# Substitutions in a nanobody directed at a pentatricopeptide repeat protein

The nanobody covered a largely helical surface, acidic along one edge, on a pentatricopeptide repeat-containing protein from flowering plants. All structures and binding outcomes here were predicted by modelling, and none was measured.

Target sequence: MHIKDEVSWTALVSGYAQFGKANQTIDLFERMLDNDLKPDGVTFIGVLSAYSRAGLVEKGLKYFQSMIKEHVIVLIHDHFTCMIDLLSCAGRLQEAKEFIGRMPFST

Starting nanobody: DVQLVESGGGVVQPGGSLRLSCVASGYTSGILLMGWYRQAPGKEREKVAHILLGGTIRYADSAKGRFTISRDESKNTVYLQMNSLRPEDTAAYYCRARTSSSPGSYWGQGTLVTVSS

Co-folded model of the target and the binder:
């Protein structure tokens, strides 16, 4: 399948992430970047979810930190929820508590 | 904006080795992918290797087993170690970066690798 636009790629990344296909989610993200397509906030929810389900805390943190530093992608409730889940499952509760304090209250 | 500067190219004999470096500067915190491409005279630019922010590495078939991509995040630098070089590896080698803030790629100026006896 040759998918050429950002909407279709985002839908696939989100779909694979929702069904727990972590490796396939990251592979699609890689292919999206390789094809000069711009990931958006929804794409990153998928990527963060994939790292969370795989237990890859440091990799997930790298992507979250990159999103914060870029200031281009608006962080919403779901991005924080993914990171809080990742940190909590890894036993990093103090960091998870700090993320809860930074969560936006509106959608 | 991201600026990329390659170095390390040169002339080597067949079987030799070179290590290319690409230093990123500017707004480097958003870099999601860095990689190496090459373009031989009269040919299209082709991928050699890339590395994602999360560490996933991909090689072109022509590079597998001979070339190694690596990254020093503290220096915003990506390397390409090229071993067992062949005359067909002669090309201009370009560094590529992808960011979350732009739909396109950033490219360096290129560094020339010549493999000849």
């Amino acid at each position: 399948m040759h998918i050429k636009d950002e909407v279709s790629w985002t839908a696939l990344v989100s779909g694979y992430a929702q069904f727990g296909k972590a490796n396939q989610t990251i592979d699609l993200f890689e292919r999206m970047l390789d094809n000069d397509l711009k990931p958006d906030g929804v794409t990153f929810i998928g990527v963060l979810s994939a790292y969370s389900r795989a237990g890859l805390v440091e990799k997930g943190l790298k992507y979250f930190q990159s999103m914060i530093k870029e200031h281009v992608i608006v962080l919403i409730h779901d991005h924080f929820t993914c990171m809080i889940d990742l940190l909590s499952c890894a036993g990093r509760l103090q960091e998870a508590k700090e993320f809860i304090g930074r969560m936006p209250f509106s959608t | 904006d991201v600026q990329l500067v390659e170095s390390g190219g040169g002339v080597v004999q067949p079987g030799g080795s070179l290590r290319l470096s690409c230093v990123a500067s500017g707004y480097t915190s958003g870099i999601l992918l860095m990689g190496w491409y090459r373009q031989a005279p009269g040919k299209e630019r082709e991928k050699v290797a890339h590395i994602l922010l999360g560490g996933t590495i991909r090689y072109a078939d022509s590079a597998k087993g001979r070339f190694t991509i690596s990254r020093d995040e503290s220096k915003n630098t990506v390397y390409l170690q090229m071993n067992s070089l062949r005359p067909e590896d002669t090309a201009a080698y370009y560094c590529r970066a992808r960011t979350s803030s732009s739909p396109g790629s950033y490219w360096g100026q290129g560094t020339l690798v010549t493999v000849s006896s």

Numbering runs sequentially along each chain, without an antibody scheme. The target's acidic edge comprised Asp27, Glu30, Asp34 and Asp36. Its Leu33, Phe44 and Tyr63 offered nonpolar surface, and its Lys59, Lys62, Lys69 and Glu70 added further charges. Below, residues belong to the binder unless assigned to the target. Each design was built on, and compared with, the best design so far.

## 1. Positions 54 and 100

The first design had phenylalanine in place of Gly54 (CDR2) and alanine in place of Ser100 (CDR3). The glycine backbone had hydrogen-bonded to target Lys59 and Tyr63, and the serine had rested against target Phe44. The pair appeared highly detrimental to predicted binding and was dropped. No reliable complex emerged, perhaps because the ring crowded a close backbone approach.

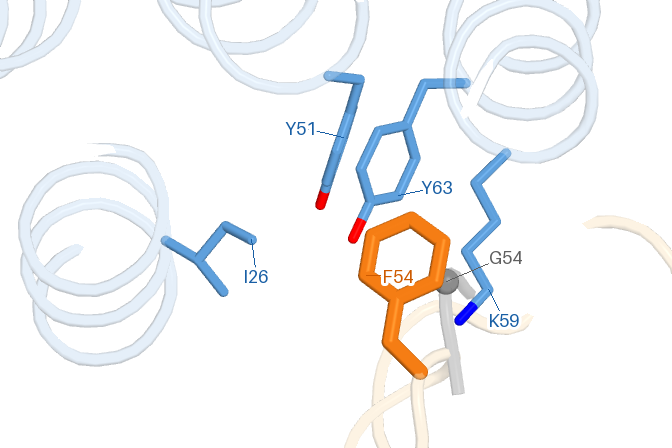
Phenylalanine in place of Gly54 near target Lys59 and Tyr63, with the old residue gray, the new orange and target residues blue. Throughout, dashed lines are the polar contacts of just the one model drawn; a bond that most other predictions lack is treated as absent in the text.

## 2. Positions 100 and 102

Lysine in place of Ser100 accompanied tryptophan in place of Ser102. The serines had met target Phe44 and grazed target Lys38, respectively. Predicted binding was greatly diminished, and neither was kept. The binder could not be placed with confidence; charge beside a nonpolar patch or excess bulk may have been responsible.

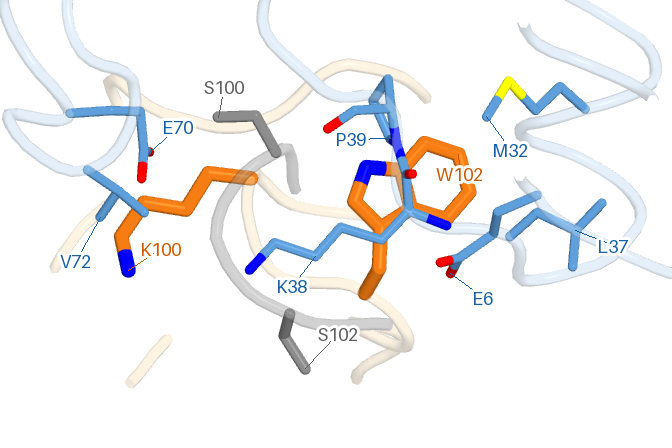
Lysine and tryptophan in place of Ser100 and Ser102, overlaid on the earlier pose near target Lys38, Pro39 and Glu70.

## 3. Position 52

This design had phenylalanine in place of Leu52, a CDR2 residue lying against target Glu30. Its introduction improved predicted binding, and it was carried forward. The ring also reached target Leu33, and Thr56 gained a hydrogen bond to target Glu30. Broader nonpolar coverage probably outweighed several lost CDR1 contacts.

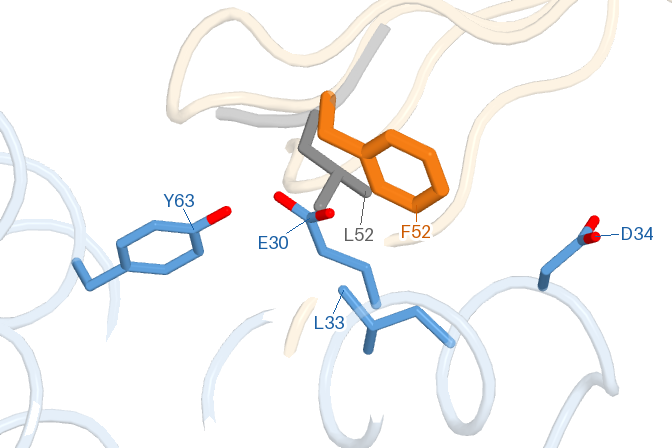
Phenylalanine in place of Leu52, with target Glu30, Leu33 and Tyr63.

## 4. Positions 54 and 103

Phenylalanine in place of Gly54 was paired with lysine in place of Pro103. The glycine had bonded to target Lys59 and Tyr63, while the proline skimmed target residues 36–38. Together they made for a far worse predicted binder, lacking a credible pose, and were discarded. Suspicion again fell on Phe54, although it had not been tested alone.

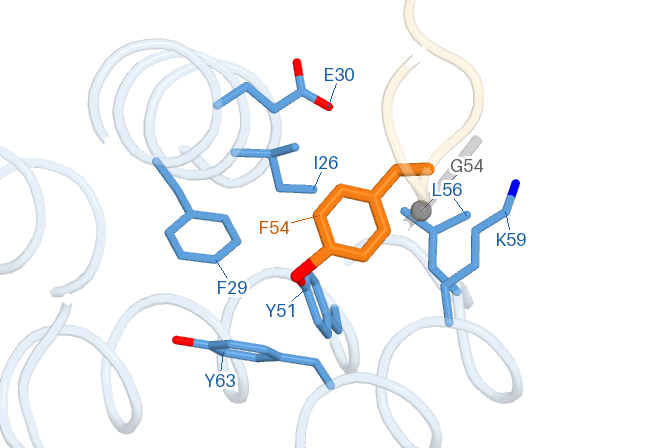
Phenylalanine in place of Gly54, with target Ile26, Lys59 and Tyr63.

## 5. Positions 96 and 100

Threonine in place of Arg96 came with glutamate in place of Ser100. The arginine had formed salt bridges with target Asp34 and Asp36; the serine now only brushed target Phe44 and its neighbors. The binder bearing both was predicted to engage far less tightly and was set aside. Its pose was unresolved, plausibly because CDR3 had become more negative against an acidic surface.

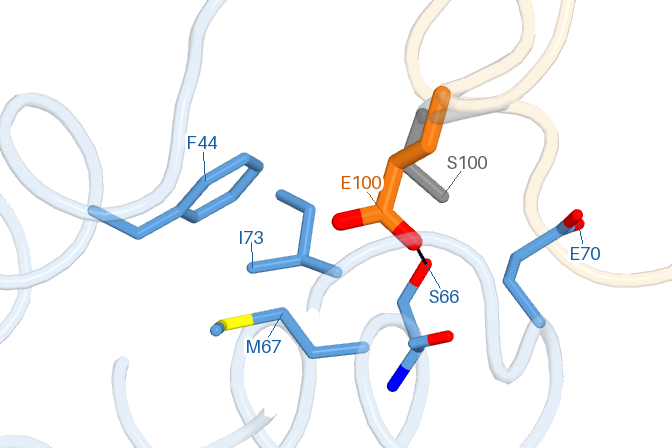
Glutamate in place of Ser100, with target Phe44, Met67 and Glu70.

## 6. Positions 30 and 98

The substitutions were leucine in place of Gly30 (CDR1) and asparagine in place of Arg98. The glycine backbone had bonded to target Glu70, and the arginine to the backbone of target Leu33 and Leu37. They appeared severely detrimental in the model, gave no dependable complex and were rejected. Asparagine may have been too short, or leucine too bulky.

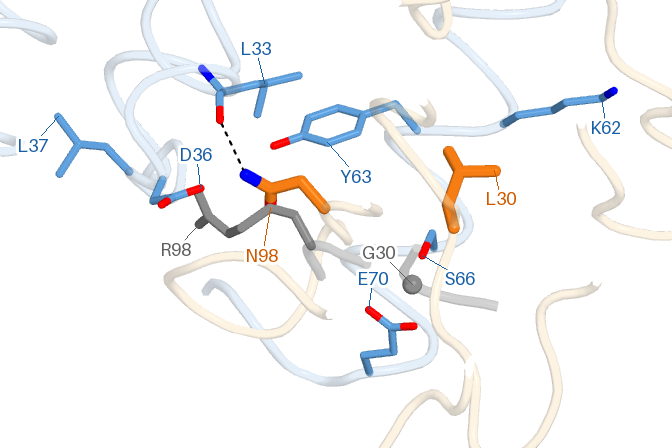
Leucine and asparagine in place of Gly30 and Arg98, with target Leu33, Asp36, Leu37 and Glu70.

## 7. Positions 29 and 33

CDR1 received aspartate in place of Ser29, which lay against target Lys69, and lysine in place of Leu33, which hardly reached the target. Predicted binding was roughly preserved, and the pair was not adopted. Asp29 formed a salt bridge with target Lys69, and Lys33 with target Asp34. Lost hydrogen bonds from Gly30 and Arg96 may have offset these gains.

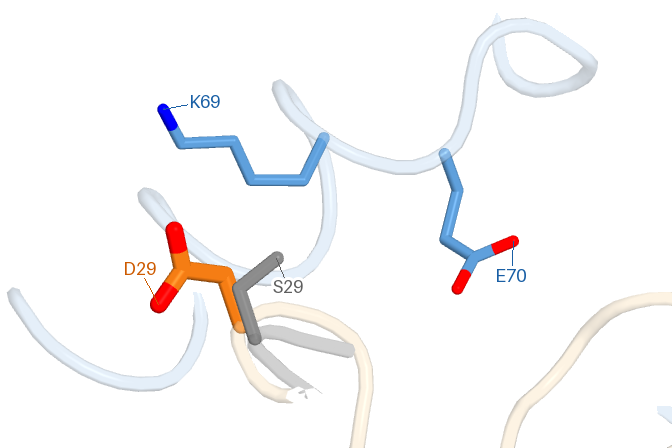
Aspartate in place of Ser29, with target Lys69 and Glu70.

## 8. Position 53

This design had phenylalanine in place of Leu53, which nestled against target Lys62 and Tyr63. The result was a decline in predicted binding, so leucine stayed. The new residue contacted target Lys59 and Lys62 but left Tyr63, and Gly54 lost its hydrogen bonds. The ring seemingly displaced the loop.

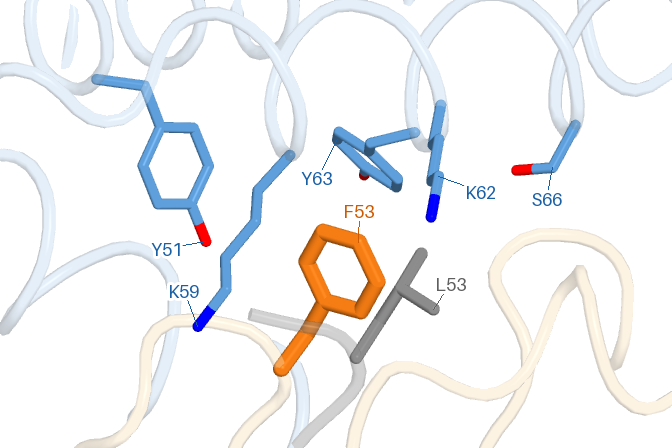
Phenylalanine in place of Leu53, with target Lys59, Lys62 and Tyr63.

## 9. Positions 50 and 53

Tyrosine in place of His50, then only marginally touching target Asp34, joined phenylalanine in place of Leu53, the partner of target Lys62 and Tyr63. This made for a worse predicted binder and was dropped. Tyr50 hydrogen-bonded to target Asp34, but Gly54 lost its bond to target Tyr63, and Glu73 its salt bridge to target Lys62. Tyrosine apparently could not compensate for Phe53.

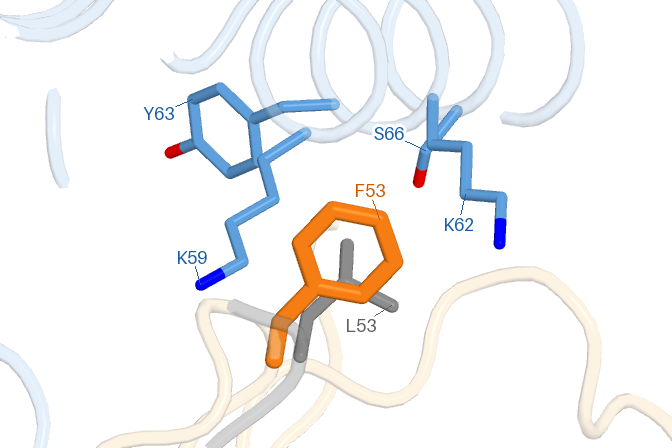
Phenylalanine in place of Leu53, with target Lys62, Tyr63 and Ser66.

## 10. Position 53

With alanine in place of Leu53, the side chain against target Lys62 and Tyr63 was shortened. This binder was predicted to engage less tightly than the best design so far and was not retained. Alanine reached only target Tyr63, and Gly54 lost its bond to target Lys59, suggesting that leucine's size helped seat the loop.

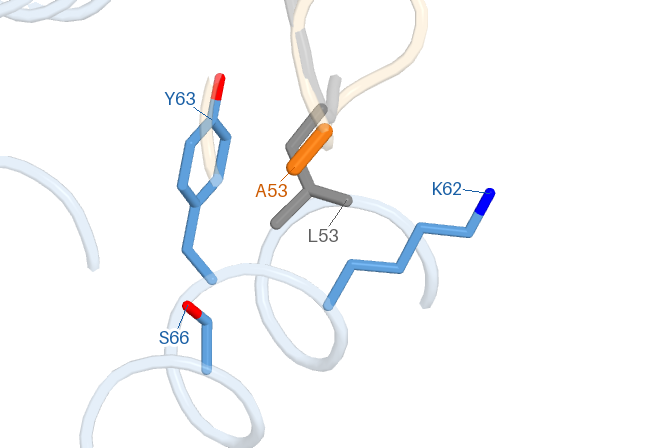
Alanine in place of Leu53, with target Lys62 and Tyr63.

## 11. Positions 27 and 98

Leucine in place of Tyr27, which grazed target Glu70, accompanied glutamate in place of Arg98, which bonded to the target backbone beside Asp36. The pair appeared highly detrimental to predicted binding and was discarded. No trustworthy pose was found. Glutamate cannot donate arginine's hydrogen bonds and might be repelled by target Asp36, though its effect was not isolated.

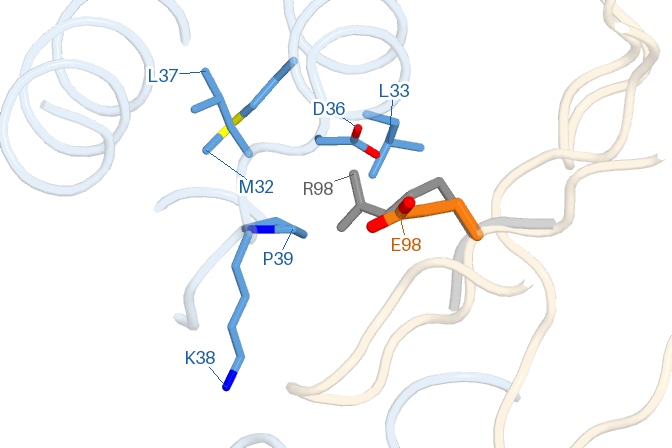
Glutamate in place of Arg98, overlaid on the earlier pose near target Leu33, Asp36 and Leu37.

## 12. Position 101

This design had arginine in place of Ser101, which hydrogen-bonded to target Glu70 and touched target Val72. Modelled binding was essentially preserved, and serine remained. Arginine formed a salt bridge with target Glu70 but left Val72, probably trading one interaction for another of similar value.

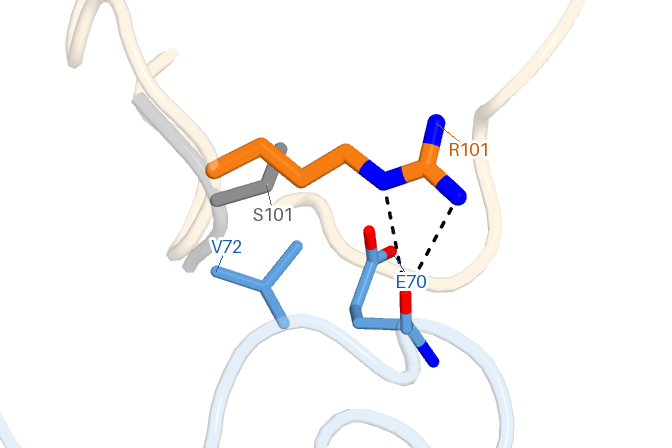
Arginine in place of Ser101, with target Glu70 and Val72.

## 13. Positions 100 and 103

Isoleucine in place of Ser100 came with alanine in place of Pro103. Both original residues had made only glancing contact, near target Phe44 and Lys38 respectively. Predicted binding improved, and both substitutions were carried forward. Ile100 packed against target Phe44, Met67, Glu70 and Ile73, while Ala103 stayed peripheral and Ser29 gained hydrogen bonds. Filling the largely nonpolar hollow was a plausible cause, but the substitutions were not separated.

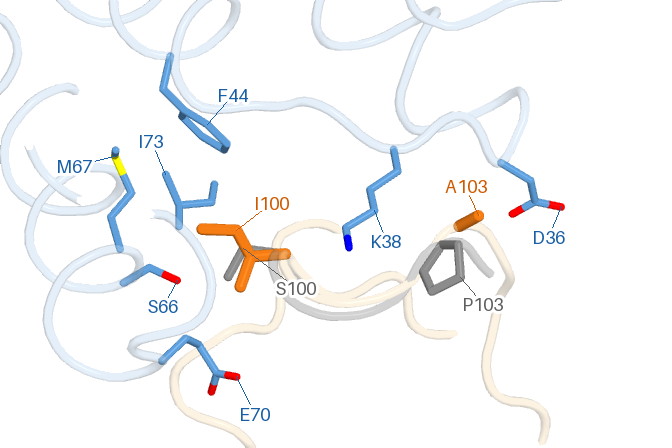
Isoleucine and alanine in place of Ser100 and Pro103, with target Lys38, Phe44, Met67 and Ile73.

## 14. Position 52

Lysine in place of Phe52 removed the ring covering target Glu30 and Leu33. It made for a far worse predicted binder, with no convincing pose, and was rejected. Despite the nearby acids, the position seemed to need nonpolar packing more than positive charge.

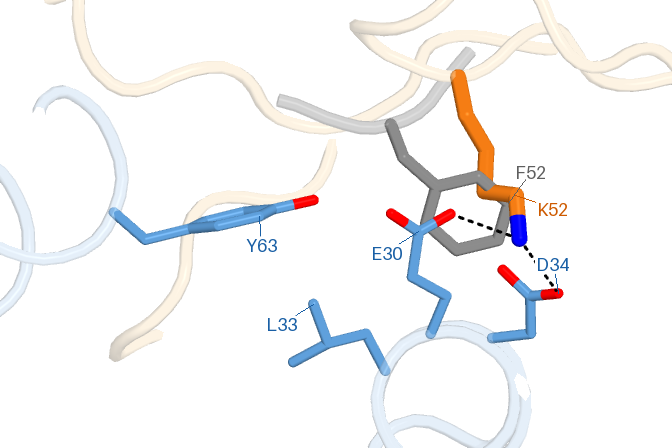
Lysine in place of Phe52, with target Glu30, Leu33 and Asp34.

## 15. Position 53

Isoleucine in place of Leu53 moved the branch point of the side chain against target Lys62 and Tyr63. This binder was predicted to engage far less tightly and was dropped. Both Ile53 and Gly54 lost their interactions with target Tyr63, and CDR1 lost hydrogen bonds to target Glu70. Alongside the phenylalanine and alanine results, this implied that shape mattered as well as size.

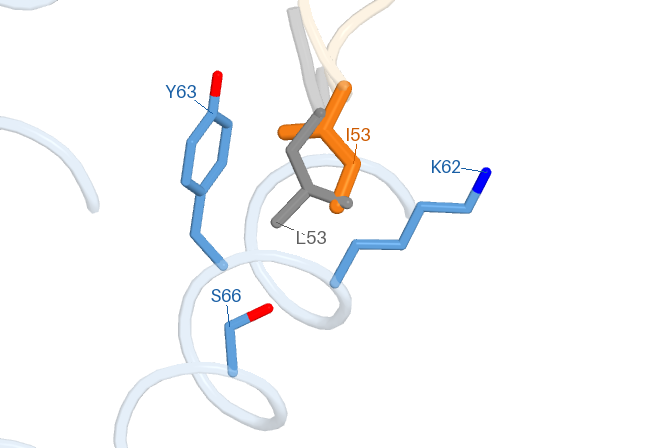
Isoleucine in place of Leu53, with target Lys62, Tyr63 and Ser66.

## 16. Positions 56 and 102

Asparagine in place of Thr56, which hydrogen-bonded to target Glu30, accompanied arginine in place of Ser102, which skimmed target Lys38. The pair appeared beneficial to predicted binding and was carried forward. Each kept its predecessor's contacts, which left the gain unexplained locally. Elsewhere, Gly104 gained a backbone hydrogen bond with target Asp36, and binder Leu33 met target Leu33.

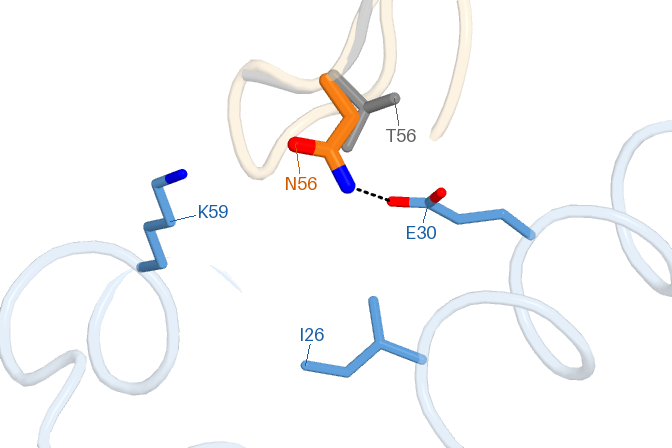
Asparagine in place of Thr56, with target Ile26, Glu30 and Lys59.

## 17. Positions 96 and 104

Histidine in place of Arg96 came with alanine in place of Gly104. The arginine had bridged target Asp34 and Asp36, and the glycine backbone had bonded to the latter. Predicted binding was sharply diminished, and neither was kept. Neither new residue held a stable contact, and Ser105 also released target Asp36. Histidine, shorter and mostly uncharged, probably could not span the acids, though alanine may have contributed.

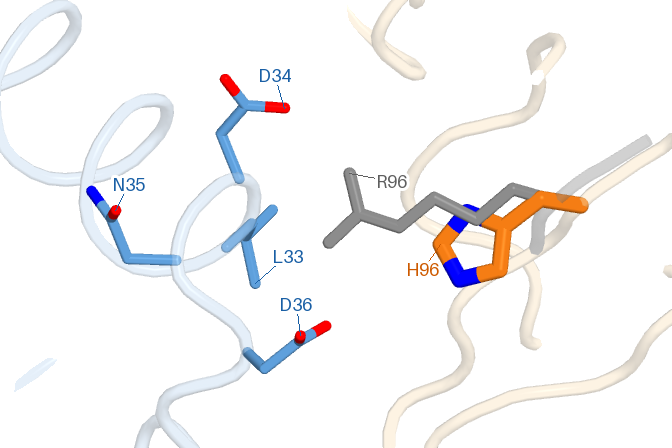
Histidine in place of Arg96, with target Asp34 and Asp36.

## 18. Positions 53 and 99

Alanine in place of Leu53, which lay against target Lys62 and Tyr63, joined valine in place of Thr99, which had no lasting target contact. Their introduction brought a large decline in predicted binding, and both were discarded. Ala53 again missed target Lys62, Val99 stayed unengaged, and His50 lost a bond to target Asp34. These contacts did not readily explain why the decline exceeded that for alanine alone on an earlier background.

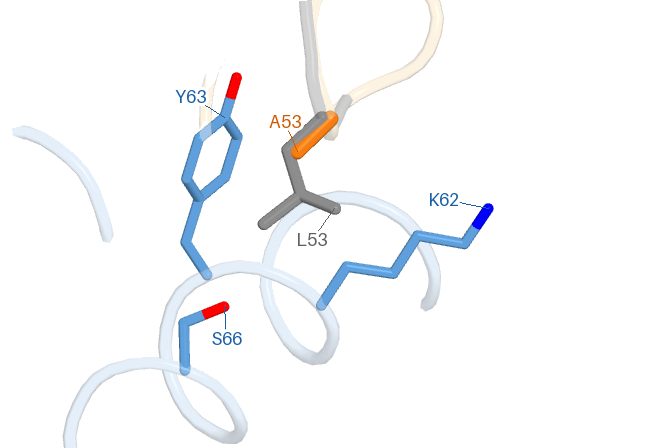
Alanine in place of Leu53, with target Lys62, Tyr63 and Ser66.

## 19. Positions 33 and 105

Isoleucine in place of binder Leu33, which touched target Leu33, accompanied glutamine in place of Ser105, which hydrogen-bonded to target Asp36. They made for a worse predicted binder and were not adopted. Both contacts disappeared, as did CDR1's hydrogen bonds to target Glu70, suggesting a disturbed fit from either substitution or both.

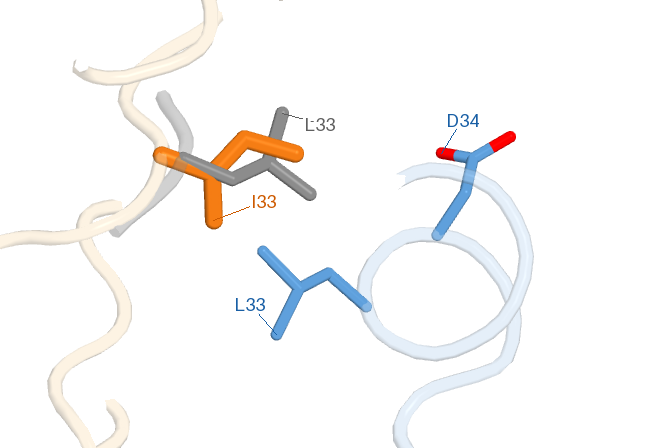
Isoleucine in place of binder Leu33, with target Leu33 and Asp34.

## What the predictions favored

Design 16 was the best overall, carrying Phe52, Asn56, Ile100, Arg102 and Ala103. It was predicted to bind far better than the starting nanobody, with moderate confidence in its interface.

Final nanobody: DVQLVESGGGVVQPGGSLRLSCVASGYTSGILLMGWYRQAPGKEREKVAHIFLGGNIRYADSAKGRFTISRDESKNTVYLQMNSLRPEDTAAYYCRARTISRAGSYWGQGTLVTVSS

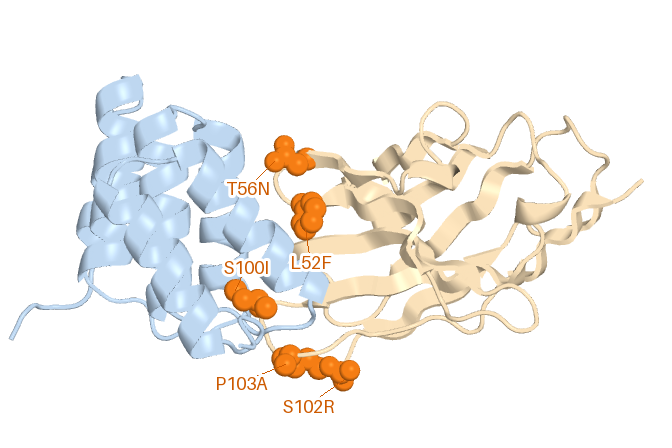
The final complex, with the target pale blue, the binder pale orange and side chains differing from the start as orange spheres.

The predictions favored fitted nonpolar side chains: phenylalanine at 52 over target Glu30 and Leu33, leucine at 53 against target Lys62 and Tyr63, and, on paired evidence, isoleucine at 100 beside target Phe44, Met67 and Ile73. Along the target's acidic edge, the best model used Arg58, Arg96 and Arg98 for salt bridges, and Asn56 and Ser105 for hydrogen bonds. Glycines at 30, 54 and 104 bonded through their backbones.

The predictions argued against lysine at 52 and against resizing or rebranching Leu53. Designs that replaced Arg96, Arg98 or those glycines, or put a charge at 100, also fared poorly, although each carried a second substitution. Extra salt bridges from positions 29, 33 and 101 brought no predicted gain.